Designing a Minibinder for a Cotton RNase H Type-1 Domain

The binder covers a mostly helical surface of an RNase H type-1 domain-containing protein from Gossypium. Two helical stretches of the target present a mixture of hydrophobic and polar side chains, and a strand runs along one edge. The binder is a 77-residue miniprotein with three helices.

Target sequence: MVKELWRPPNYGIIKLNFDASFIQEKKLATTAVLARDYKREIVGVETYLFKDVVDAFVAEARACERALIFASMMCFRRLVVEGDSLSVIKNIKKKEEDKSILRPITHHIHQLDMFFDEVTYKFVPRAVNDATHVLALEGRRRRVCGDWVNGVPDSVRIVVMKDRLAWNQRV

Starting binder: DEREELKRDYRTAFSLARSYERAIGSSEEAKEEAMRKIKEFREENPDPEAKAFLLDTLRALFHNDPEEYEEIVEYLR

Structure prediction before any mutation:
């Protein structure tokens, strides 16, 4: 069985991992975006709170939308975009025929694609996306909306270090 | 060519939406200036796809403030 690990992008590409935490009874979602480069350095961090979100799938799609908005503001040009919901990734990769509740979001994601030279969407298991999942929980707990200008919380930094160690120890 | 003009209109639309978002938290004068620039963009008869993109971006940015979004939508009719 191949070990699942976070893999750095190739030189010139920024890897965006996105995730969302969702509280069904409050209809509250917190989205997270973690951007890392080929050196595995964190080059961008964002969380955002969304009210009146109907379900977890919409929350996850909003996280991808925020990831592209953030990447555009950061002037990133070539992206690999990873999420841990197969259903959401499949809907984003469809060029047309999106009849789901996600359609307005996936449509906007496709429009945002205009800003980039290259965008690739990939599904990854939750274990590979753990740093971003922890970030979503931290953003919810701290109620942070926007860029994390003072750096990431220690809980996220620990998982990012685990990702680096796993990559270093691959054979 | 026309694809590059569309990309320019998309860039302008995104910049206008972001400027309006920043202006809301600043001052009434900043808000009025951002609204004026959106009106100018509309009056230049941009590509319909670029106008739709402006609306979609505003919807995303103002998800938590639907009254503010509706104010801008009315402006763009």
């Amino acid at each position: 069985m191949v070990k699942e690990l976070w893999r750095p992008p190739n030189y010139g590409i920024i890897k965006l991992n996105f995730d969302a935490s969702f509280i069904q009874e409050k209809k509250l979602a917190t989205t997270a975006v973690l951007a890392r480069d080929y050196k595995r350095e964190i080059v961008g961090v964002e969380t955002y709170l969304f009210k009146d979100v109907v379900d977890a799938f919409v929350a996850e799609a909003r996280a991808c939308e925020r990831a592209l908005i953030f990447a555009s503001m950061m002037c990133f040009r070539r992206l690999v975009v990873e999420g841990d919901s197969l259903s959401v990734i499949k809907n984003i990769k469809k060029k047309e025929e999106d009849k789901s509740i996600l359609r307005p979001i996936t449509h906007h994601i496709h429009q945002l694609d205009m800003f980039f030279d290259e965008v690739t969407y990939k599904f990854v298991p939750r274990a590979v996306n753990d740093a971003t999942h922890v970030l979503a929980l931290e953003g919810r707990r701290r109620r942070v909306c926007g860029d994390w200008v003072n750096g990431v919380p220690d809980s996220v930094r620990i998982v990012v270090m685990k990702d680096r160690l796993a990559w270093n120890q691959r054979v | 060519d026309e694809r590059e003009e569309l990309k320019r209109d998309y860039r302008t639309a995104f910049s206008l939406a972001r400027s309006y978002e920043r202006a809301i938290g600043s001052s009434e004068e900043a808000k009025e200036e951002a609204m004026r620039k959106i009106k100018e963009f509309r009056e230049e008869n941009p590509d319909p796809e670029a106008k739709a993109f402006l609306l979609d971006t505003l919807r995303a940015l103002f998800h938590n403030d639907p009254e503010e979004y509706e104010e801008i939508v009315e402006y763009l009719r």

All structures here are computed, and each mutation's effect is deduced from how a structure prediction model scores the interface, so nothing is measured.

At the start, the binder's first helix lies against target Ile69, Ser72, Met73 and the stretch from Gln111 to Phe115. Its third helix covers target His108, Gln111, Leu112 and Phe115, and the following loop reaches the target strand at Leu49 to Lys51. Each candidate is made from, and compared with, the template, meaning the best design so far. Mutations always refer to the binder.

1. Tyr10Val/Thr57Met/Asn64Tyr is predicted to bind far worse. In the template, binder Tyr10 rests against target Gln111 and Met114, Thr57 hydrogen-bonds to target His108, and Asn64 bonds to the backbone of target Leu49 and Lys51. The candidate cannot be placed reliably on the target. Replacing small polar groups with bulkier ones may be responsible, but no mutation can be singled out.

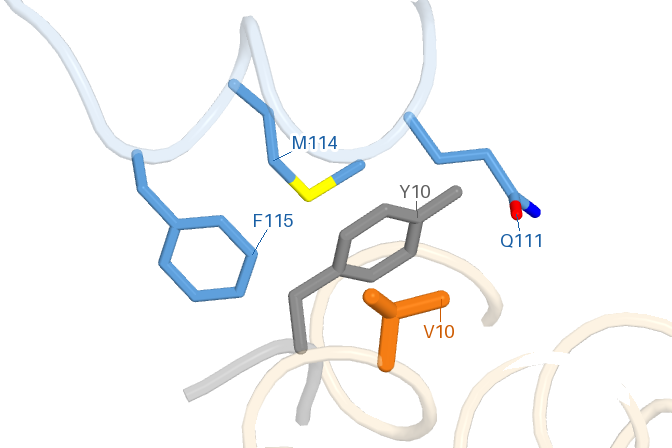
Tyr10Val near target Gln111, Met114 and Phe115, with the old side chain in gray, the new one in orange and target residues in blue. These views use one predicted model apiece and draw its polar contacts as dashes; only those that persist from model to model count as bonds in the text.

2. With Arg11Gly/Glu49Leu/Ala52Ile/Phe53His, predicted binding is much weaker. Binder Phe53 normally lies against target His108, Gln111, Leu112 and Phe115. Histidine there gains a hydrogen bond to Gln111 but loses His108, and a polar ring probably suits the hydrophobic neighbors less well. Gly11 gives up most of the contact with target Phe115 and may loosen the first helix. Binder positions 49 and 52 contribute little contact before or after.

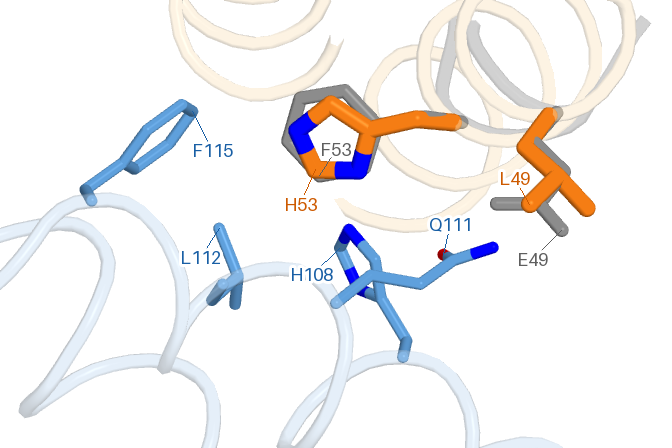
Phe53His and Glu49Leu, shown with target His108, Gln111, Leu112 and Phe115.

3. Ala52Asp is superior by the score and becomes the template. Both alanine and aspartate at this third-helix position only graze target Gln111, so the contacts do not explain the gain.

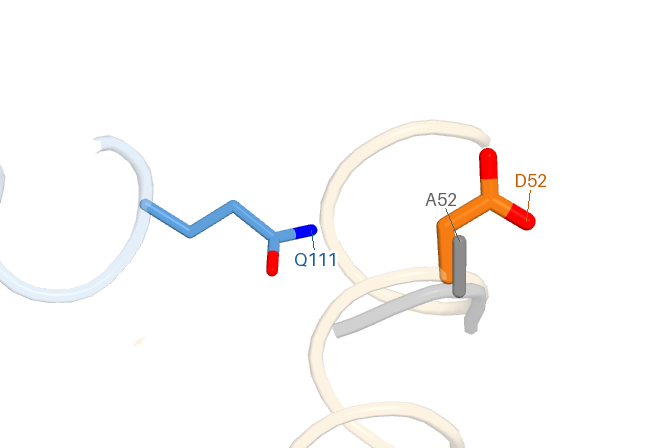
Ala52Asp beside target Gln111.

4. Tyr10Leu/Phe14Tyr/Glu49Asp is far inferior by the score. Binder Phe14 sits among target Ile69, Ser72, Met73, Leu112 and Phe115. Tyrosine forms hydrogen bonds to Ser72 and the Ile69 backbone but loses Met73, while Leu10 trades target Gln111 for Phe115 and Asp49 stays marginal. Elsewhere, binder Leu6 leaves target Met114 and Asp56 loses its bond to target Gln111. Accommodating the new hydroxyl may disturb the surrounding fit.

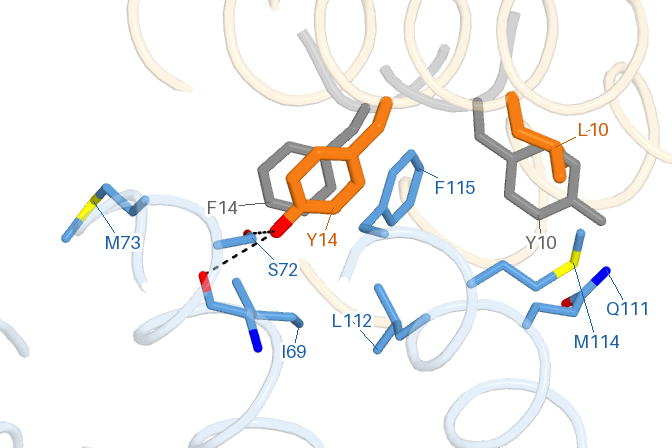
Phe14Tyr and Tyr10Leu among target Ile69, Ser72, Met73, Gln111, Leu112, Met114 and Phe115.

5. Lys7Thr/Arg11Tyr/Leu61Glu/Asn64Glu gives much weaker predicted binding, and the model finds no dependable complex. Replacing binder Arg11 removes a positive charge near target Arg77, but also changes a partner of target Phe115. Lys7 and Leu61 have only slight contacts to lose. Glu64, unlike asparagine, cannot donate a side-chain hydrogen bond to the target backbone, which is one plausible cost.

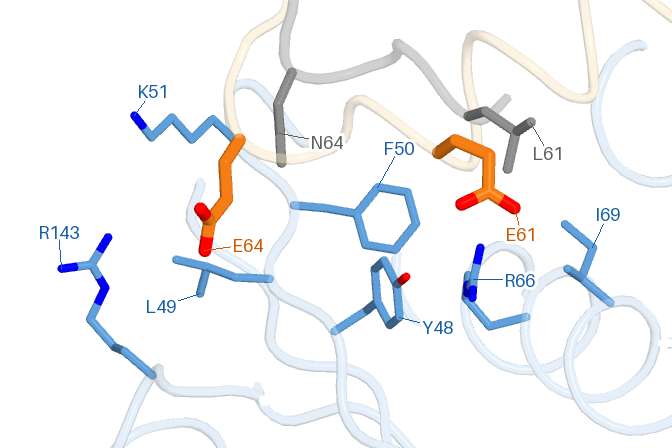
Asn64Glu and Leu61Glu near target Tyr48, Leu49, Phe50, Lys51, Arg66 and Ile69.

6. The candidate Lys7Arg/Phe53Ile/Asp56Phe/Ala60Asn is predicted to bind far worse. It removes both the aromatic ring of binder Phe53 and the hydrogen bond from Asp56 to target Gln111. It also enlarges Ala60, which lies near target Arg62, Glu65 and His108. With no trustworthy arrangement to inspect, the damage cannot be apportioned.

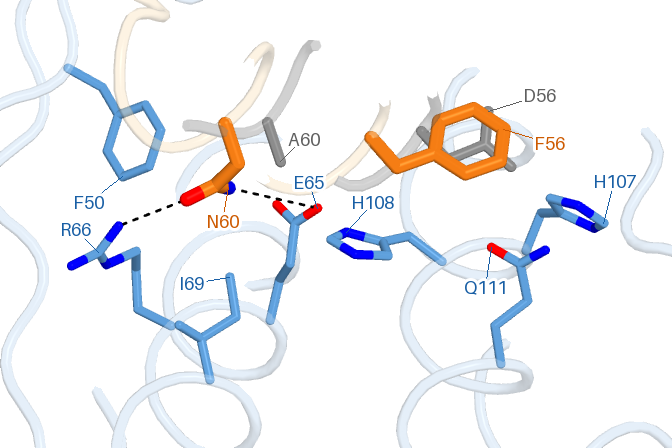
Ala60Asn and Asp56Phe with target Glu65, Arg66, Ile69, His107, His108 and Gln111.

7. For Phe53Tyr/Leu61Val/Asn64Asp, predicted binding is much weaker. The changes look conservative, yet the binder's position becomes uncertain. Tyr53 adds a hydroxyl to a ring that lies against target Leu112 and Phe115, Val61 shortens a marginal side chain, and Asp64 lacks the amide that can donate to the target strand. Similar shape need not mean similar chemistry.

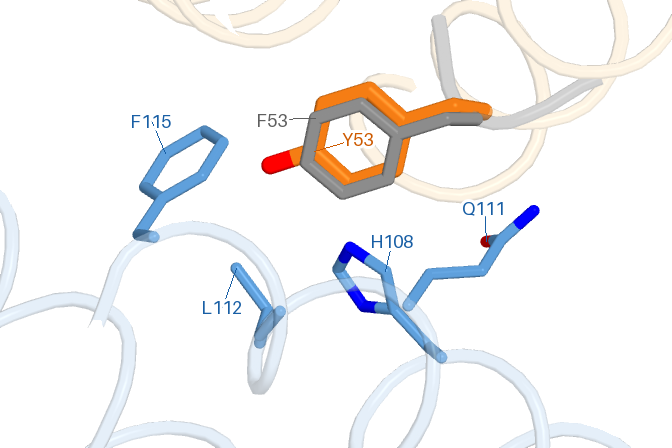
Phe53Tyr beside target His108, Gln111, Leu112 and Phe115.

8. Asp1Ser/Gly25Lys/Asp56Asn is predicted to bind better, and all three mutations are carried forward. Binder Asn56 keeps the contact with target His108 and the bond to Gln111, while binder Asp52 now hydrogen-bonds to target His107 and Gln111. Removing the charge one helical turn away may help Asp52 settle there. Binder positions 1 and 25 have no lasting target contact, although they could contribute through the fold.

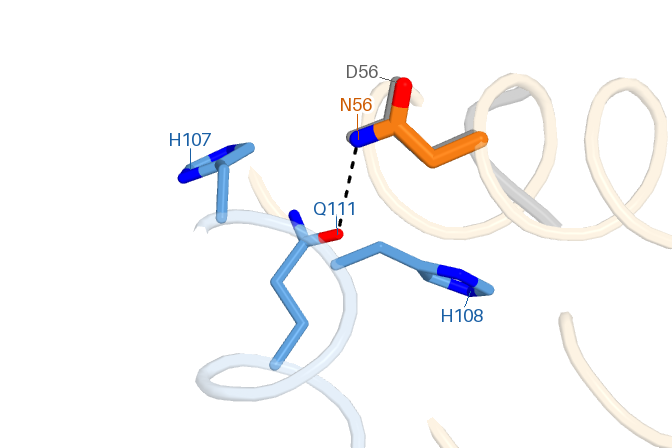
Asp56Asn with target His107, His108 and Gln111.

9. Arg59Ala leaves predicted binding essentially unchanged, and the template stays. Neither side chain at this third-helix position engages the target consistently, which fits the neutral result.

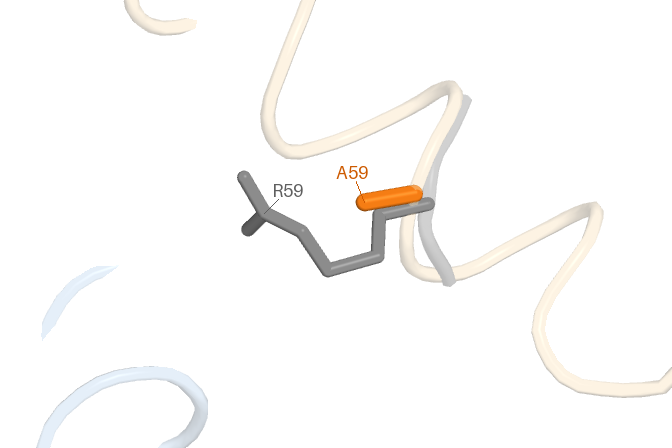
Arg59Ala, with no target residue near enough to be drawn.

10. Phe14Met/Phe53Met/Leu61Tyr is far inferior by the score. Binder Met14 rests only on target Leu112, and Met53 only on target Gln111, so both leave Phe115. Methionine is hydrophobic, but its flexible chain seems a poor substitute for a broad ring. Binder Tyr61 gains contact with target Ile69 and a backbone-mediated bond to Tyr48, while binder His63 loses its bond to target Arg62.

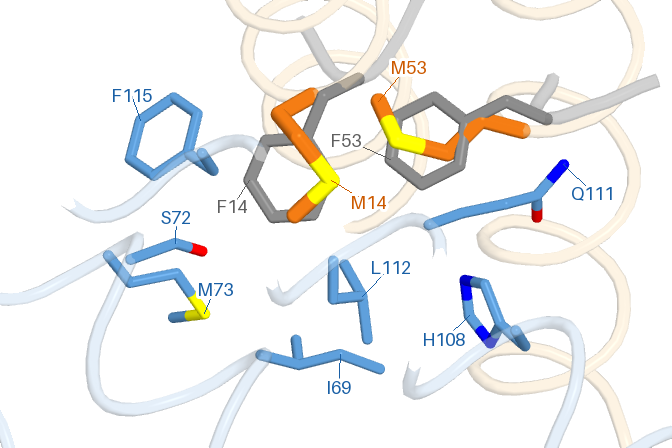
Phe14Met and Phe53Met among target Ile69, Ser72, Met73, His108, Gln111, Leu112 and Phe115.

11. With Asp9Gln/Tyr10Ala/Glu33Ala/Phe62Leu, predicted binding is stronger, and this candidate becomes the template. Where binder Tyr10 touched target Gln111 and Met114, Ala10 sits against Met114 and Phe115. Binder Leu61 also comes to rest on target Ile69. A small side chain may let the first helix fit more snugly, but the other three mutations, which make no sustained target contact, may share the credit.

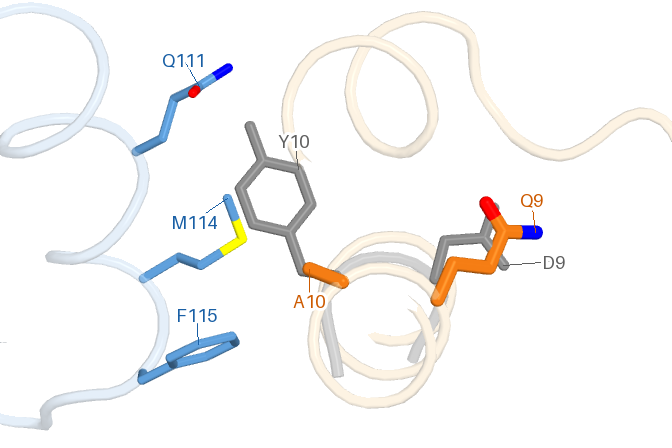
Tyr10Ala and Asp9Gln, shown with target Gln111, Met114 and Phe115.

12. Ala10Asp/Arg11Val/Phe14Ala is predicted to bind much worse. Binder Ala14 no longer reaches the hydrophobic patch that phenylalanine covers. Asp10 brings a charge toward that patch and merely brushes target Gln111 and Met114. Val11 still touches target Phe115, so the other two mutations are likelier causes. The bond from binder His63 to target Arg62 also disappears.

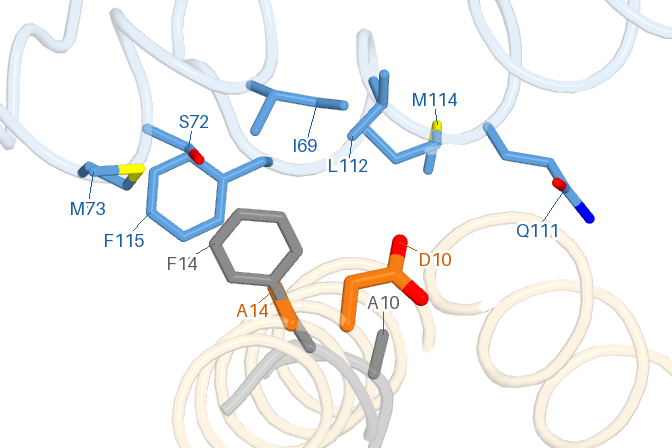
Phe14Ala and Ala10Asp among target Ile69, Ser72, Met73, Gln111, Leu112, Met114 and Phe115.

13. Predicted binding is far weaker for Arg3Val/Asp52Asn/Asn56Tyr/Leu61Met, which yields no reliable complex. Binder Arg3 is peripheral, and Leu61 supplies the contact with target Ile69. Asp52 and Asn56 together form the polar network around target His107 and Gln111. Neutralizing one and turning the other into a large ring could disrupt it.

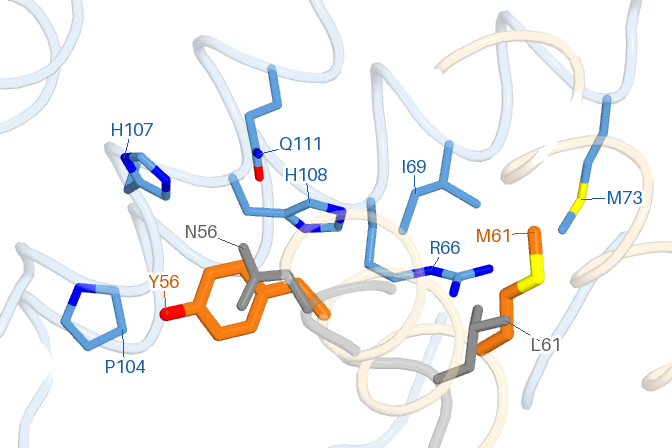
Asn56Tyr and Leu61Met near target Arg66, Ile69, Met73, His107, His108 and Gln111.

14. Arg59Lys/Ala60Ile/Asn64Gln is inferior by the score. Binder Ile60 makes fuller contact than alanine, meeting target Phe50, Arg62, Glu65 and Ile69, while Lys59 stays clear of the target. The longer Gln64 keeps the backbone bond to target Leu49 and touches Tyr48, but loses Lys51. Binder Leu61 also leaves target Ile69, and His63 loses its bond to target Arg62. The added bulk may displace this end of the binder.

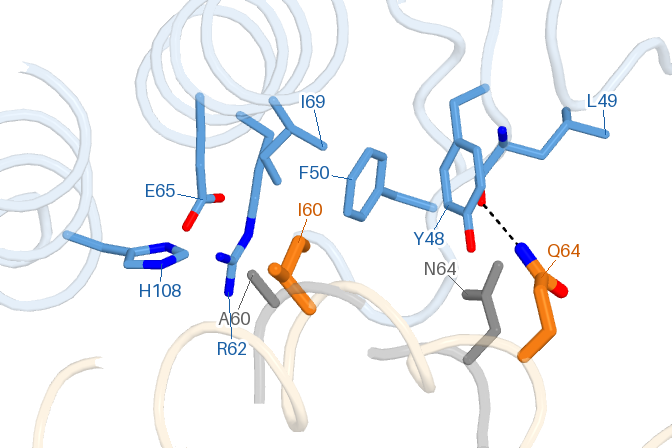
Ala60Ile and Asn64Gln with target Tyr48, Leu49, Phe50, Arg62, Glu65 and Ile69.

15. Phe14Trp/Thr57Leu/Arg59Gln/His63Lys is predicted to bind far worse, and its placement is unresolved. Binder Trp14 may be too large for its site, and Leu57 has no hydroxyl to offer target His108. Lys63 replaces a histidine that lies against target Phe50 and bonds to Arg62 and the Lys51 backbone. It also puts a positive charge near that arginine. Gln59 alters only a marginal contact.

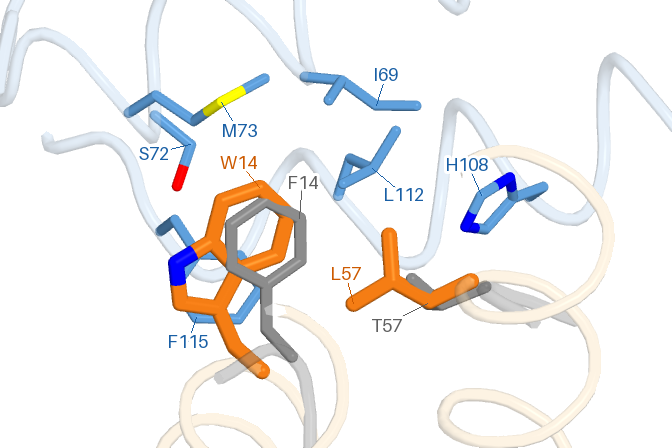
Phe14Trp and Thr57Leu among target Ile69, Ser72, Met73, His108, Leu112 and Phe115.

16. Arg11Lys/Phe53Met/Thr57Tyr is far inferior by the score, with no convincing bound arrangement. Lys11 keeps the charge of the binder residue beside target Phe115. The other mutations remove the ring at 53 and replace the compact partner of target His108 with a bulky one, so they are the more probable causes.

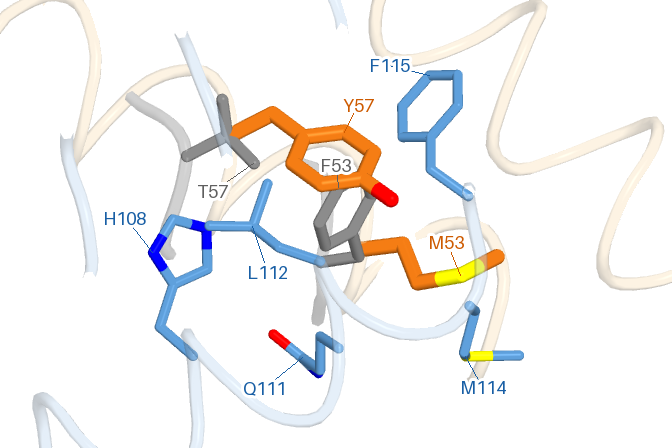
Phe53Met and Thr57Tyr near target His108, Gln111, Leu112, Met114 and Phe115.

17. Asn56Ile makes predicted binding much weaker. This mutation alone is enough to leave the binder without a reliable placement. Asparagine rests against target His108 and bonds to Gln111, whereas isoleucine is branched and nonpolar. The site appears to need a small hydrogen-bonding side chain, consistent with the poor outcomes of candidates carrying phenylalanine or tyrosine here.

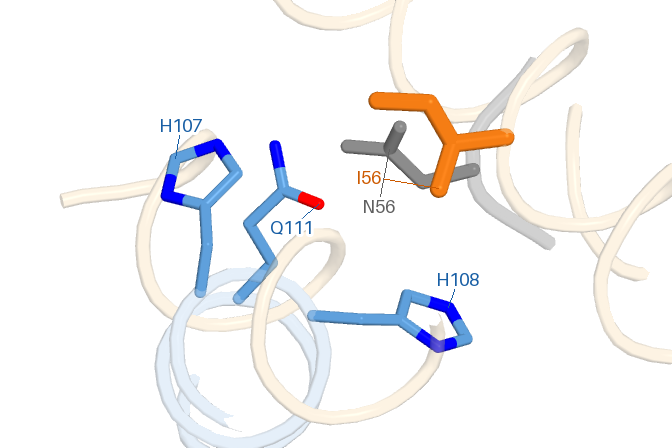
Asn56Ile, with the variant laid onto the earlier design's pose, beside target His107, His108 and Gln111.

18. Ala10Glu/Phe53Pro/Ala60Ser is predicted to bind far worse, and the model cannot settle on a complex. Binder Pro53 removes the aromatic ring and probably distorts the third helix. Glu10 puts a charge where alanine meets target Met114 and Phe115, while Ser60 is a modest change at a lightly touching position.

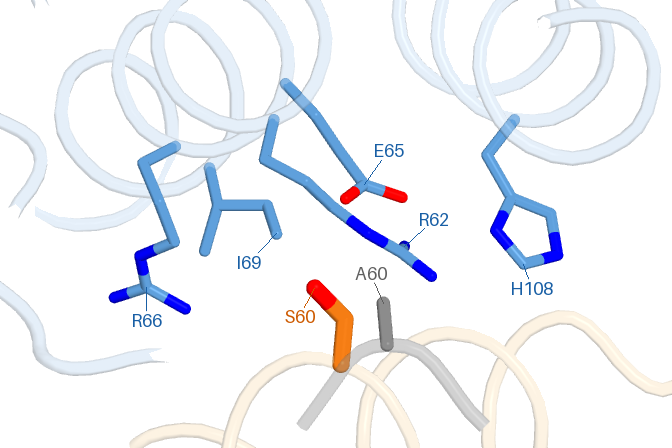
Ala60Ser near target Arg62, Glu65, Arg66, Ile69 and His108.

The best design is candidate 11, which carries Asp1Ser/Asp9Gln/Tyr10Ala/Gly25Lys/Glu33Ala/Ala52Asp/Asp56Asn/Phe62Leu. It is predicted to bind far better than the starting binder, and its interface is modelled with confidence.

Final binder: SEREELKRQARTAFSLARSYERAIKSSEEAKEAAMRKIKEFREENPDPEAKDFLLNTLRALLHNDPEEYEEIVEYLR

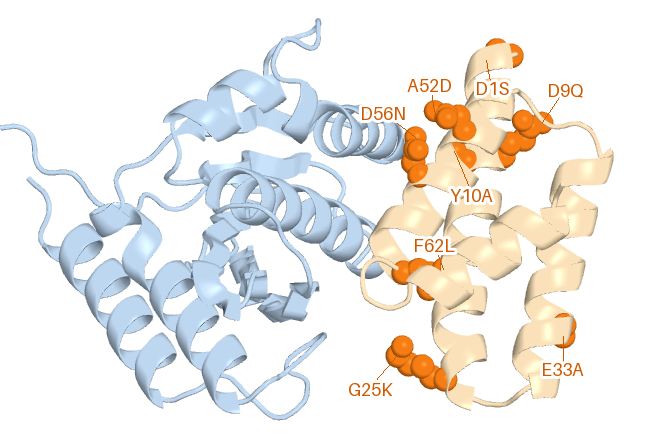
The final complex, with the target in pale blue, the binder in pale orange and side chains that differ from the start as orange spheres.

The predictions favor phenylalanine at binder positions 14 and 53, covering the target's hydrophobic patch around Ile69, Met73, Leu112 and Phe115. Every candidate replacing either ring fares far worse, although each carries other mutations too. At the patch's rim, the favored design has a small Ala10 against target Met114 and Phe115, with Arg11 on target Phe115, Arg18 on target Met73 and Leu61 on target Ile69.

Around target His107, His108 and Gln111, the predictions favor compact polar side chains: binder Asp52, Asn56 and Thr57. At the target strand, they favor keeping binder His63 and Asn64, which bond to its backbone. The clearest thing to avoid is a bulky hydrophobic residue at binder position 56. Evidence from combined mutations also argues against acidic residues at binder positions 10 and 64, larger ones at 57, and trading the fit of either phenylalanine for an extra hydrogen bond.